Editing a nanobody against a Mucilaginibacter glycosyltransferase 2-like protein

The surface this nanobody covers is a short helix, a loop and the strand that follows, with a little of a second helix alongside. It offers exposed backbone, hydrophobic side chains and a few charges. The target is a glycosyltransferase 2-like domain-containing protein from Mucilaginibacter, possibly a single domain of it. All structures here, and all verdicts on whether binding rises, falls or holds, come from computation rather than measurement.

Target sequence: MMISIIHPTKNRQELSWKTYNEWIRKADSLVGIQYILSVDTDDKINYEQTFLCDVLRMNNNSAIEAINNAAKIAVGDLIIVISDDFSCPEHWDTLLLELLKGKSDFLVKTKDGLQKTLITLPIMDRTYYTRFGYIYHPDYLHMHCDEEMTIVGHMLGRVITLDLSFPHNHYTTGKMAMDAINVKNNSTWAHGQATLDRRSKDNFGIINPLIKKEYILWK

Starting nanobody: QVQLQESGGGLEQAGDSLRLSCAASGLIFRTLAMGWFRQAPGKEREFVAYIIISDGTTYYTNSVKGRFTISRDNAKNTVYLQMNSLKPEDTAVYYCARKALILIPGGTVSRTYWGQGTQVTVSS

Backbone model:
């Protein structure tokens, strides 16, 4: 079983390098991992020369586009979307494959140390991804895209909660780095909320959900 | 399909020289760079030497500067690593790497292709 990692980044070579090296170093089977770094055409950093992975460079209009474009070239049976400063446990690839053995058509909730319900580090199989053809709905720019994903996963009855931790272990550093990027991302909050409200009125396009969205417990 | 075939590894004594070769075959257009990486037992894979195909610019990790030389034979799509003044700490599996650029609608994908590796062992 192959795993595809999608790692979007922008103007953050040092943080991206640290994240890349941690995930690669802590994996048991590098041959079973397709690592995709997704960057913008106007990013001046030459990731192609310094990273030992696939580098997708496209004219992305949003973080969501960067993620969804990388998903189109992902070939793994399991797809993981990470960001800078997400940490992983030792043997993370083996642990995931063992915990998910014999399961199909799923979205995974792991522990990130911050959110009890919201899925902030998406993990899904090929079957679940193929339901949509995207990781996050393309109408979002950034903010609230994960809320829709979380709600839809529960509405379909496809969320698997794992007792496995992928912490944001650089909370202060991630907060400082997020503060620089967070100004841009926060500017998408109102757009994201409007998108979430509009799509919620149409049940996120889900016909005959297994669980009604009103019954999804956020705490 | 791109294939990388390494050759030239072996057992050497400290102070000796060895030359590694890596031949690229298959789809060989749009190579950005080729290089050598190594992995000693219990250590992460590390960069050794790298050559930019378009202009011949070379890069070396500090521990091999002045001892190792990367070169390319343009006619054969082959890169070489000349390793002089070998030390026991140079003992590792040496991997050839090729960074290819693929044009796609709206952008590019760069991919790294790896050889199977060749063992270099340097005894004191």
């Amino acid at each position: 079983m192959m795993i595809s990692i999608i790692h979007p980044t922008k103007n953050r070579q040092e943080l991206s390098w640290k994240t890349y090296n941690e995930w690669i170093r802590k994996a048991d089977s590098l041959v079973g991992i397709q690592y995709i770094l997704s960057v913008d055409t106007d990013d001046k950093i030459n990731y192609e020369q310094t990273f030992l992975c696939d580098v997708l460079r496209m004219n992305n209009n949003s973080a969501i586009e960067a993620i969804n474009n990388a998903a189109k070239i992902a070939v793994g049976d399991l797809i993981i979307v990470i960001s800078d400063d997400f940490s992983c446990p030792e043997h993370w690839d083996t642990l995931l494959l063992e915990l998910l053995k014999g399961k199909s058509d799923f979205l995974v909730k792991t522990k990130d140390g911050l959110q009890k319900t919201l899925i902030t580090l998406p993990i899904m199989d090929r079957t679940y991804y193929t339901r949509f053809g995207y990781i996050y709905h393309p109408d979002y720019l950034h903010m609230h895209c994960d809320e829709e994903m979380t709600i839809v996963g529960h509405m379909l009855g496809r969320v698997i909660t794992l007792d496995l931790s992928f912490p944001h272990n650089h909370y202060t550093t991630g907060k400082m780095a997020m503060d620089a990027i967070n100004v841009k991302n926060n500017s998408t909050w109102a757009h994201g909320q409007a998108t979430l409200d509009r799509r919620s009125k149409d049940n996120f396009g889900i016909i005959n959900p297994l669980i009604k969205k009103e019954y999804i417990l956020w705490k | 399909q791109v294939q990388l075939q390494e050759s030239g590894g072996g057992l050497e004594q400290a102070g000796d020289s060895l030359r590694l070769s890596c031949a690229a075959s298959g789809l060989i257009f749009r190579t950005l760079a080729m290089g050598w990486f190594r992995q000693a037992p219990g250590k992460e894979r590390e960069f050794v030497a790298y050559i930019i195909i378009s202009d011949g610019t070379t890069y070396y990790t500090n521990s091999v500067k002045g001892r190792f030389t990367i070169s390319r034979d343009n006619a054969k799509n082959t890169v070489y690593l000349q390793m002089n003044s070998l030390k026991p700490e140079d003992t590792a599996v040496y991997y050839c790497a090729r960074k290819a650029l693929i044009l796609i609608p709206g952008g590019t994908v760069s991919r790294t292709y790896w050889g199977q590796g060749t063992q270099v062992t340097v005894s004191s």

Numbering is sequential along each chain and follows no antibody scheme. At the start, the binder's CDR3 runs beside the target strand, with Thr108 and Ser110 making backbone hydrogen bonds to target Arg57 and Val55. Binder Lys99 bonds to the backbone of target Glu48, Phe51 and Cys53. Binder Leu32, Phe37 and Val109 rest against target Glu48, Leu52 and Ile73, respectively. Each variant is built on the best design so far, the incumbent, and compared with it. Edits always name binder residues.

Thr108Pro/Thr112Val alters two CDR3 threonines, the first paired with target Arg57, the second only grazing target Leu52, Cys53 and Asp54. Predicted binding is far weaker, and no reliable complex emerges. Proline lacks an amide hydrogen and restricts the backbone, so it may disrupt the strand pairing, though the valine could also contribute.

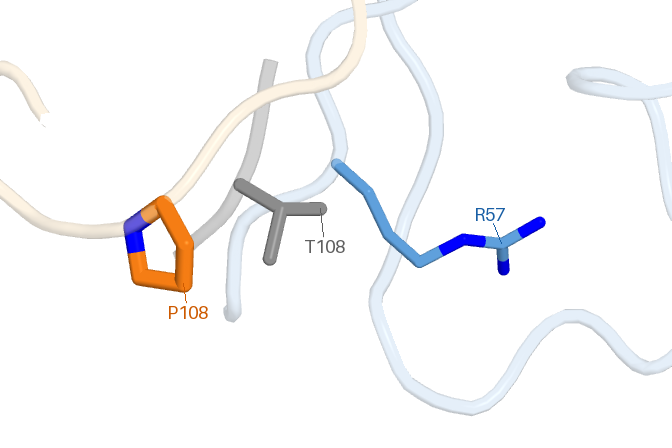
Thr108Pro near target Arg57, with the variant laid onto the incumbent's pose, the old side chain gray, the new one orange and target residues blue. These views use one predicted model apiece and draw its polar contacts as dashes; the description keeps to bonds found in a majority of the models.

Gly107Asp/Ser110Val replaces a glycine that brushes target Arg57 and Met58, and the serine that lies against target Glu48 while pairing with Val55. The variant scores far below the incumbent and cannot be placed with confidence. A branched valine may crowd the serine's site, or the loop may need glycine's flexibility.

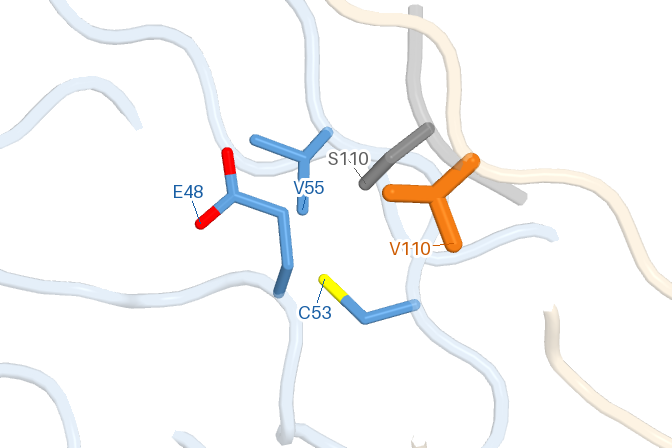
Ser110Val with target Glu48, Cys53 and Val55.

Pro105Arg/Thr112Tyr changes two peripheral CDR3 residues, with Pro105 skimming target Met58 and Thr112 skimming target Leu52 through Asp54. Predicted binding is essentially unchanged, so the incumbent stays. Arg105 remains marginal, while Tyr112 settles against target Leu52 and Cys53. There seems to be room for a ring, but the added contact brings no net gain.

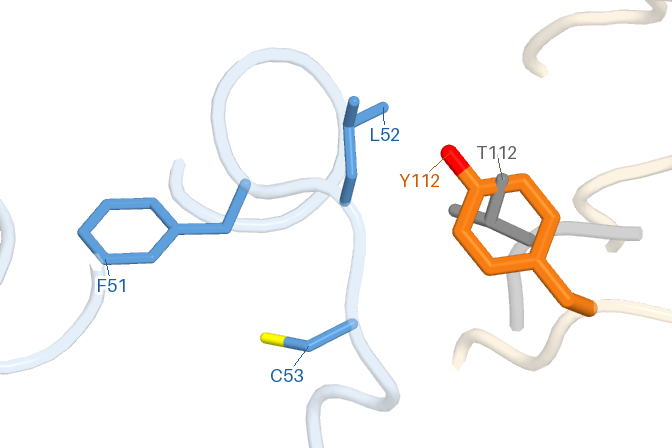
Thr112Tyr with target Phe51, Leu52 and Cys53.

Ile28Val/Ala33Ile/Asp55Ser edits two CDR1 residues and one in CDR2, none in steady contact with the target. This variant is expected to be a stronger binder and becomes the incumbent. Ile33 now reaches target Gln49 and Phe51, while Val28 and Ser55 stay clear. Binder Phe37, Tyr50 and Ala97 also close around Phe51, although Lys99 loses its bond to that residue's backbone. Better burial of the aromatic ring is a plausible explanation, but no edit is tested alone.

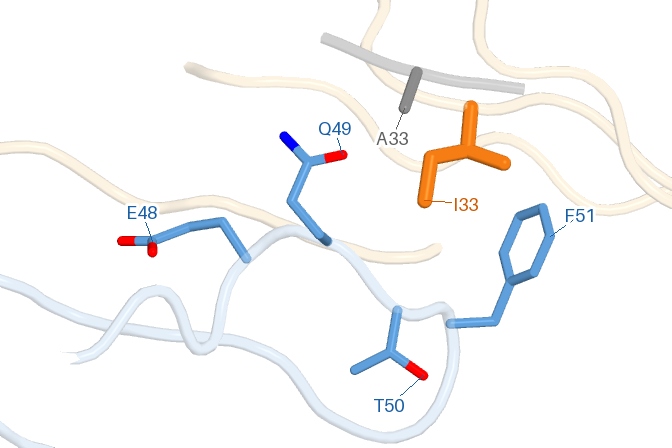
Ala33Ile with target Glu48, Gln49, Thr50 and Phe51.

Tyr50Glu/Ile52His lies in CDR2, where the tyrosine leans on target Phe51 and the isoleucine has no lasting contact. It scores above the incumbent, and both edits are carried forward. Glu50 still touches Phe51, and His52 lies against target Gln49 and hydrogen-bonds to it. A bond from binder Thr112 to the Phe51 backbone disappears. The likely benefit is a polar partner for the glutamine's amide, which isoleucine cannot supply.

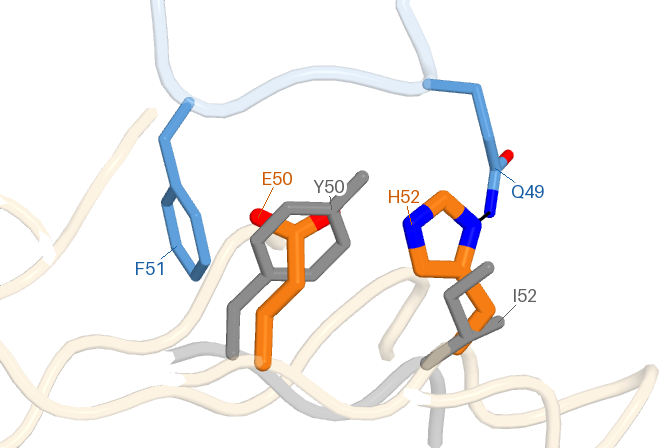
Tyr50Glu/Ile52His with target Gln49 and Phe51.

Ser110Asp/Arg111Tyr changes the serine bonded to the backbone of target Val55 and the arginine that forms a salt bridge with target Asp54. The result is expected to be a much weaker binder, with no dependable placement. Adding a negative charge near target Glu48 while removing a positive one beside Asp54 probably suits this acidic patch poorly.

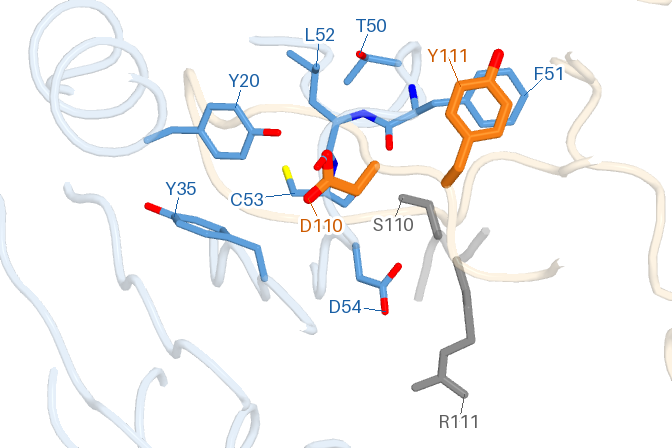
Ser110Asp/Arg111Tyr laid onto the incumbent's pose, with target residues including Phe51, Leu52, Cys53 and Asp54.

Gly35Arg/Arg111His replaces a CDR1 glycine that scarcely meets target Phe51, along with the arginine salt-bridged to target Asp54. Predicted binding is stronger, making this the incumbent. Arg35 hydrogen-bonds to the backbone of target Gln49 and lies along Leu52, while His111 stays against Asp54 with a hydrogen bond. The long arginine appears to fill space that glycine leaves empty. Whichever edit matters more, the salt bridge is dispensable in this combination.

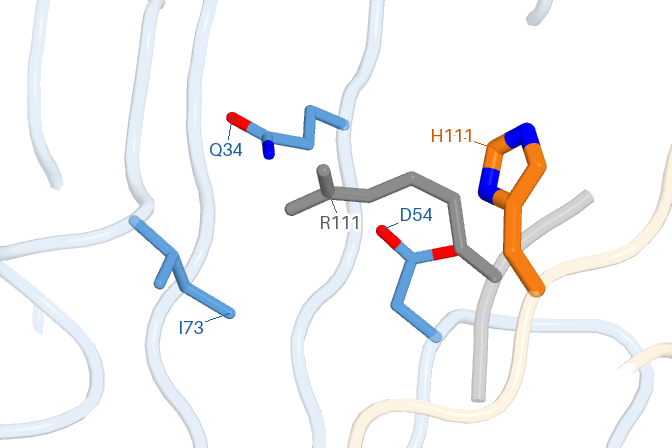
Arg111His with target Gln34, Asp54 and Ile73.

Arg35Pro/Ser110Asn alters that arginine, which spans target Gln49 and Leu52, and the serine beside target Glu48 and Val55. The variant scores far below the incumbent. Asn110 keeps the serine's contacts, but Pro35 makes no steady ones. Binder Ile33 and His52 pull away from Gln49, and Lys99 loses its bond to target Cys53. New contacts from binder Arg45 and Thr112 do not compensate, suggesting that the grip around Gln49 matters more.

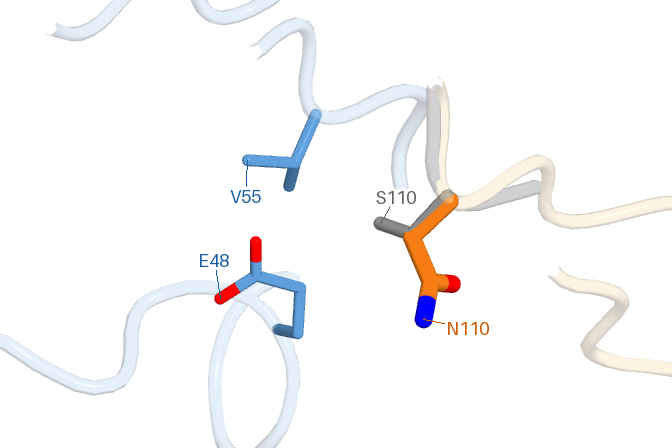
Ser110Asn with target Glu48 and Val55.

Ser110Met/Thr112Asn changes the serine paired with target Val55 and a threonine now bonded to the backbone of target Leu52. Predicted binding is much weaker. Met110 preserves the pairing, Asn112 bonds to target Cys53 and Asp54, and binder Trp114 reaches Leu52. However, binder Arg35 loses its hold on Gln49 and Leu52, and Ile33 leaves Gln49. Larger CDR3 side chains may shift the binder enough to unseat CDR1.

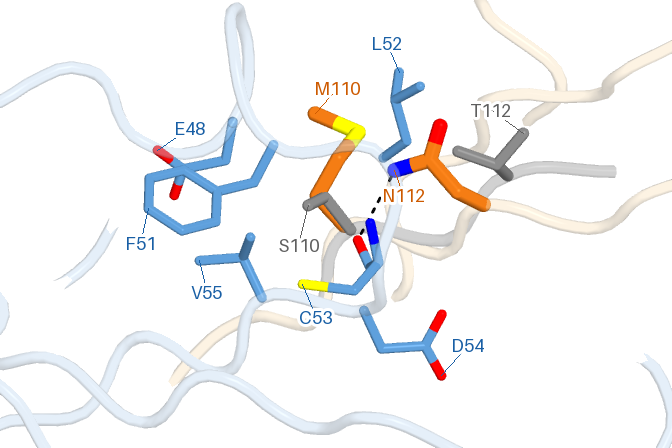
Ser110Met/Thr112Asn with target Glu48 and Phe51 through Val55.

Lys99Phe/Ile104Val/Ser110Asp edits the lysine bonded to the backbone of target Glu48, Phe51 and Cys53, an isoleucine grazing target Leu56 and Met58, and the serine paired with Val55. It scores far below the incumbent and yields no trustworthy complex. Phenylalanine cannot donate the lysine's hydrogen bonds, and aspartate again approaches Glu48, so either could be responsible.

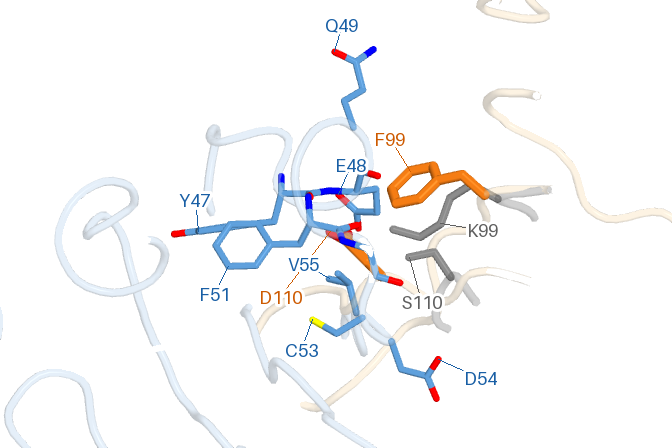
Lys99Phe and Ser110Asp laid onto the incumbent's pose, with target residues including Glu48, Phe51, Cys53 and Val55.

Thr108Arg/Val109Ile enlarges the threonine paired with target Arg57 and the valine nestled against target Asp54 and Ile73. This variant is expected to be a weaker binder. Arg108 retains the backbone bond and touches Arg57, but brings two positive charges together. Ile109 keeps Asp54 and trades Ile73 for target Leu56. Repulsion and the lost helix contact are both reasonable suspects.

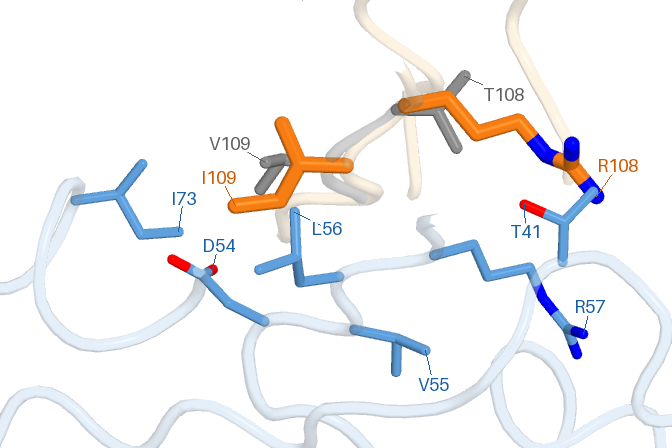
Thr108Arg/Val109Ile with target Asp54, Leu56, Arg57 and Ile73.

Ile33Thr/Gly106Lys/Thr112Val replaces the isoleucine against target Gln49, a glycine just reaching target Met58 and Asn59, and the threonine bonded to target Leu52. Predicted binding is far weaker. Thr33 hardly reaches Gln49, Lys106 stays peripheral, and Val112 touches Leu52 without the hydrogen bond. Binder His52 regains a bond to Gln49 that the incumbent lacks, but this apparently cannot offset the losses.

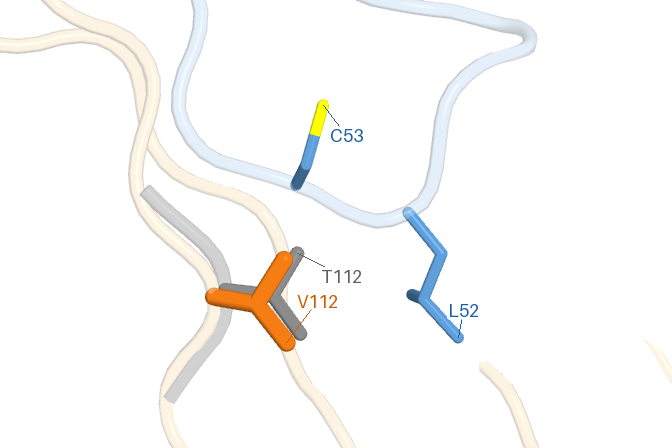
Thr112Val with target Leu52 and Cys53.

Arg35Tyr/Gly107Tyr swaps out the arginine holding target Gln49 and Leu52 and the glycine near target Arg57 and Met58. The variant scores below the incumbent. Tyr35 keeps Leu52 but not the Gln49 backbone bond, Tyr107 covers target Leu56 and Met58, and binder Lys99 loses its bond to Cys53. The extra hydrophobic contact seems a poor exchange for those hydrogen bonds.

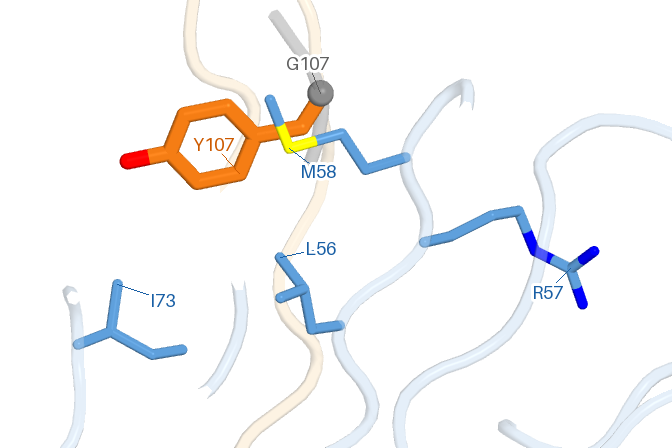
Gly107Tyr with target Leu56, Arg57, Met58 and Ile73.

Arg35Glu/Thr108Asn changes residues bonded to the backbone of target Gln49 and Arg57, respectively. It is expected to be a far weaker binder, and its position on the target is uncertain. Glutamate cannot donate to a backbone carbonyl as arginine can, and asparagine favors strand geometry less than threonine does. Both may contribute.

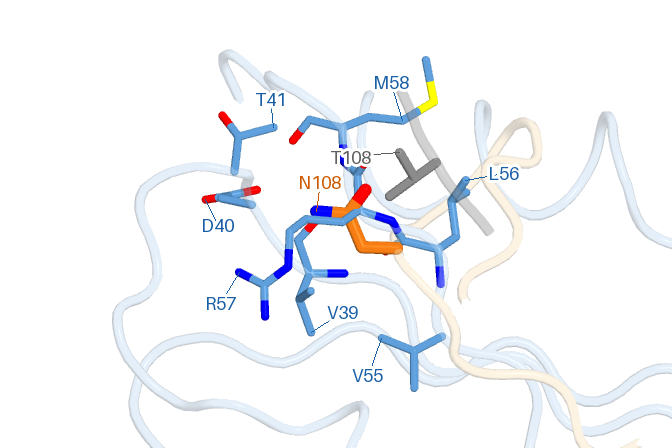
Thr108Asn laid onto the incumbent's pose, with target residues including Val55, Leu56, Arg57 and Met58.

Arg35Lys/Lys99His/Gly106Asn alters the two basic residues that bond to the target backbone between Glu48 and Cys53, plus the glycine near target Met58 and Asn59. Predicted binding is much weaker, with no credible pose. Lysine keeps arginine's charge but not its shape, and histidine lacks lysine's reach, so exact geometry may matter, though the glycine edit cannot be excluded.

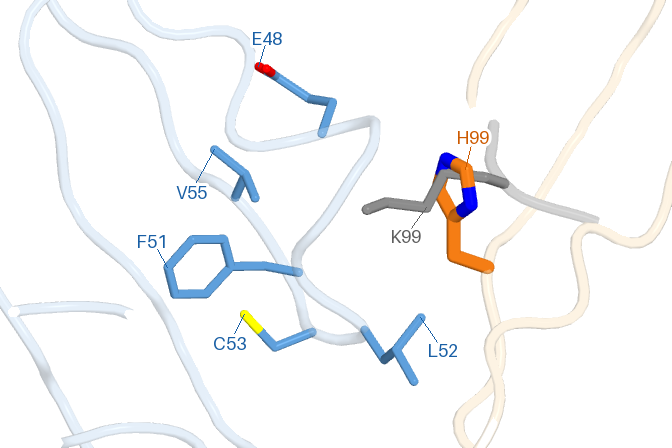
Lys99His with target Glu48, Phe51, Leu52, Cys53 and Val55.

The best design overall carries Ile28Val/Ala33Ile/Gly35Arg/Tyr50Glu/Ile52His/Asp55Ser/Arg111His. It scores far above the starting nanobody, and its interface is predicted with confidence.

Final nanobody: QVQLQESGGGLEQAGDSLRLSCAASGLVFRTLIMRWFRQAPGKEREFVAEIHISSGTTYYTNSVKGRFTISRDNAKNTVYLQMNSLKPEDTAVYYCARKALILIPGGTVSHTYWGQGTQVTVSS

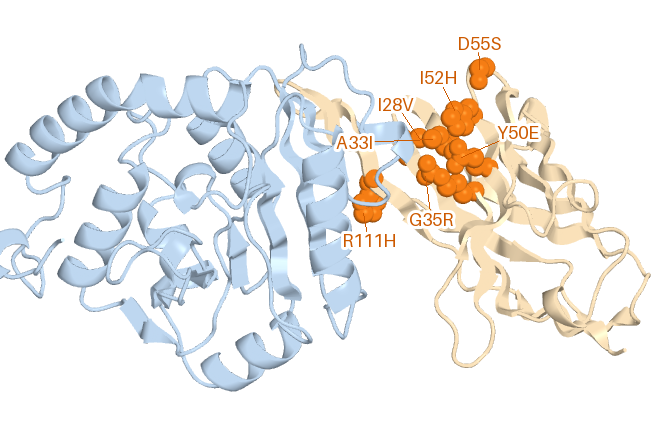
The whole final complex, with the target pale blue, the binder pale orange and side chains that differ from the start as orange spheres.

The predictions favor a binder that satisfies this target's exposed backbone at both the loop and the strand. At the loop, that means long, positively charged donors, Arg35 and Lys99, with the hydroxyl-bearing Thr112 nearby. Binder Leu32 and Ile33 supply aliphatic contact with target Glu48 and Gln49, His52 gives Gln49 a polar neighbor, and Phe37 covers target Leu52. Along the strand, the predictions favor compact Thr108, Val109 and Ser110, with a hydrogen-bond donor at binder position 111 facing target Asp54.

They disfavor proline in the paired segment, like charges beside target Glu48 or Arg57, and replacing binder Gly106 or Gly107. Every variant that changes binder Ser110, Lys99 or the acquired Arg35 scores below its incumbent. Because edits always come in groups, these preferences are inferences from recurring patterns.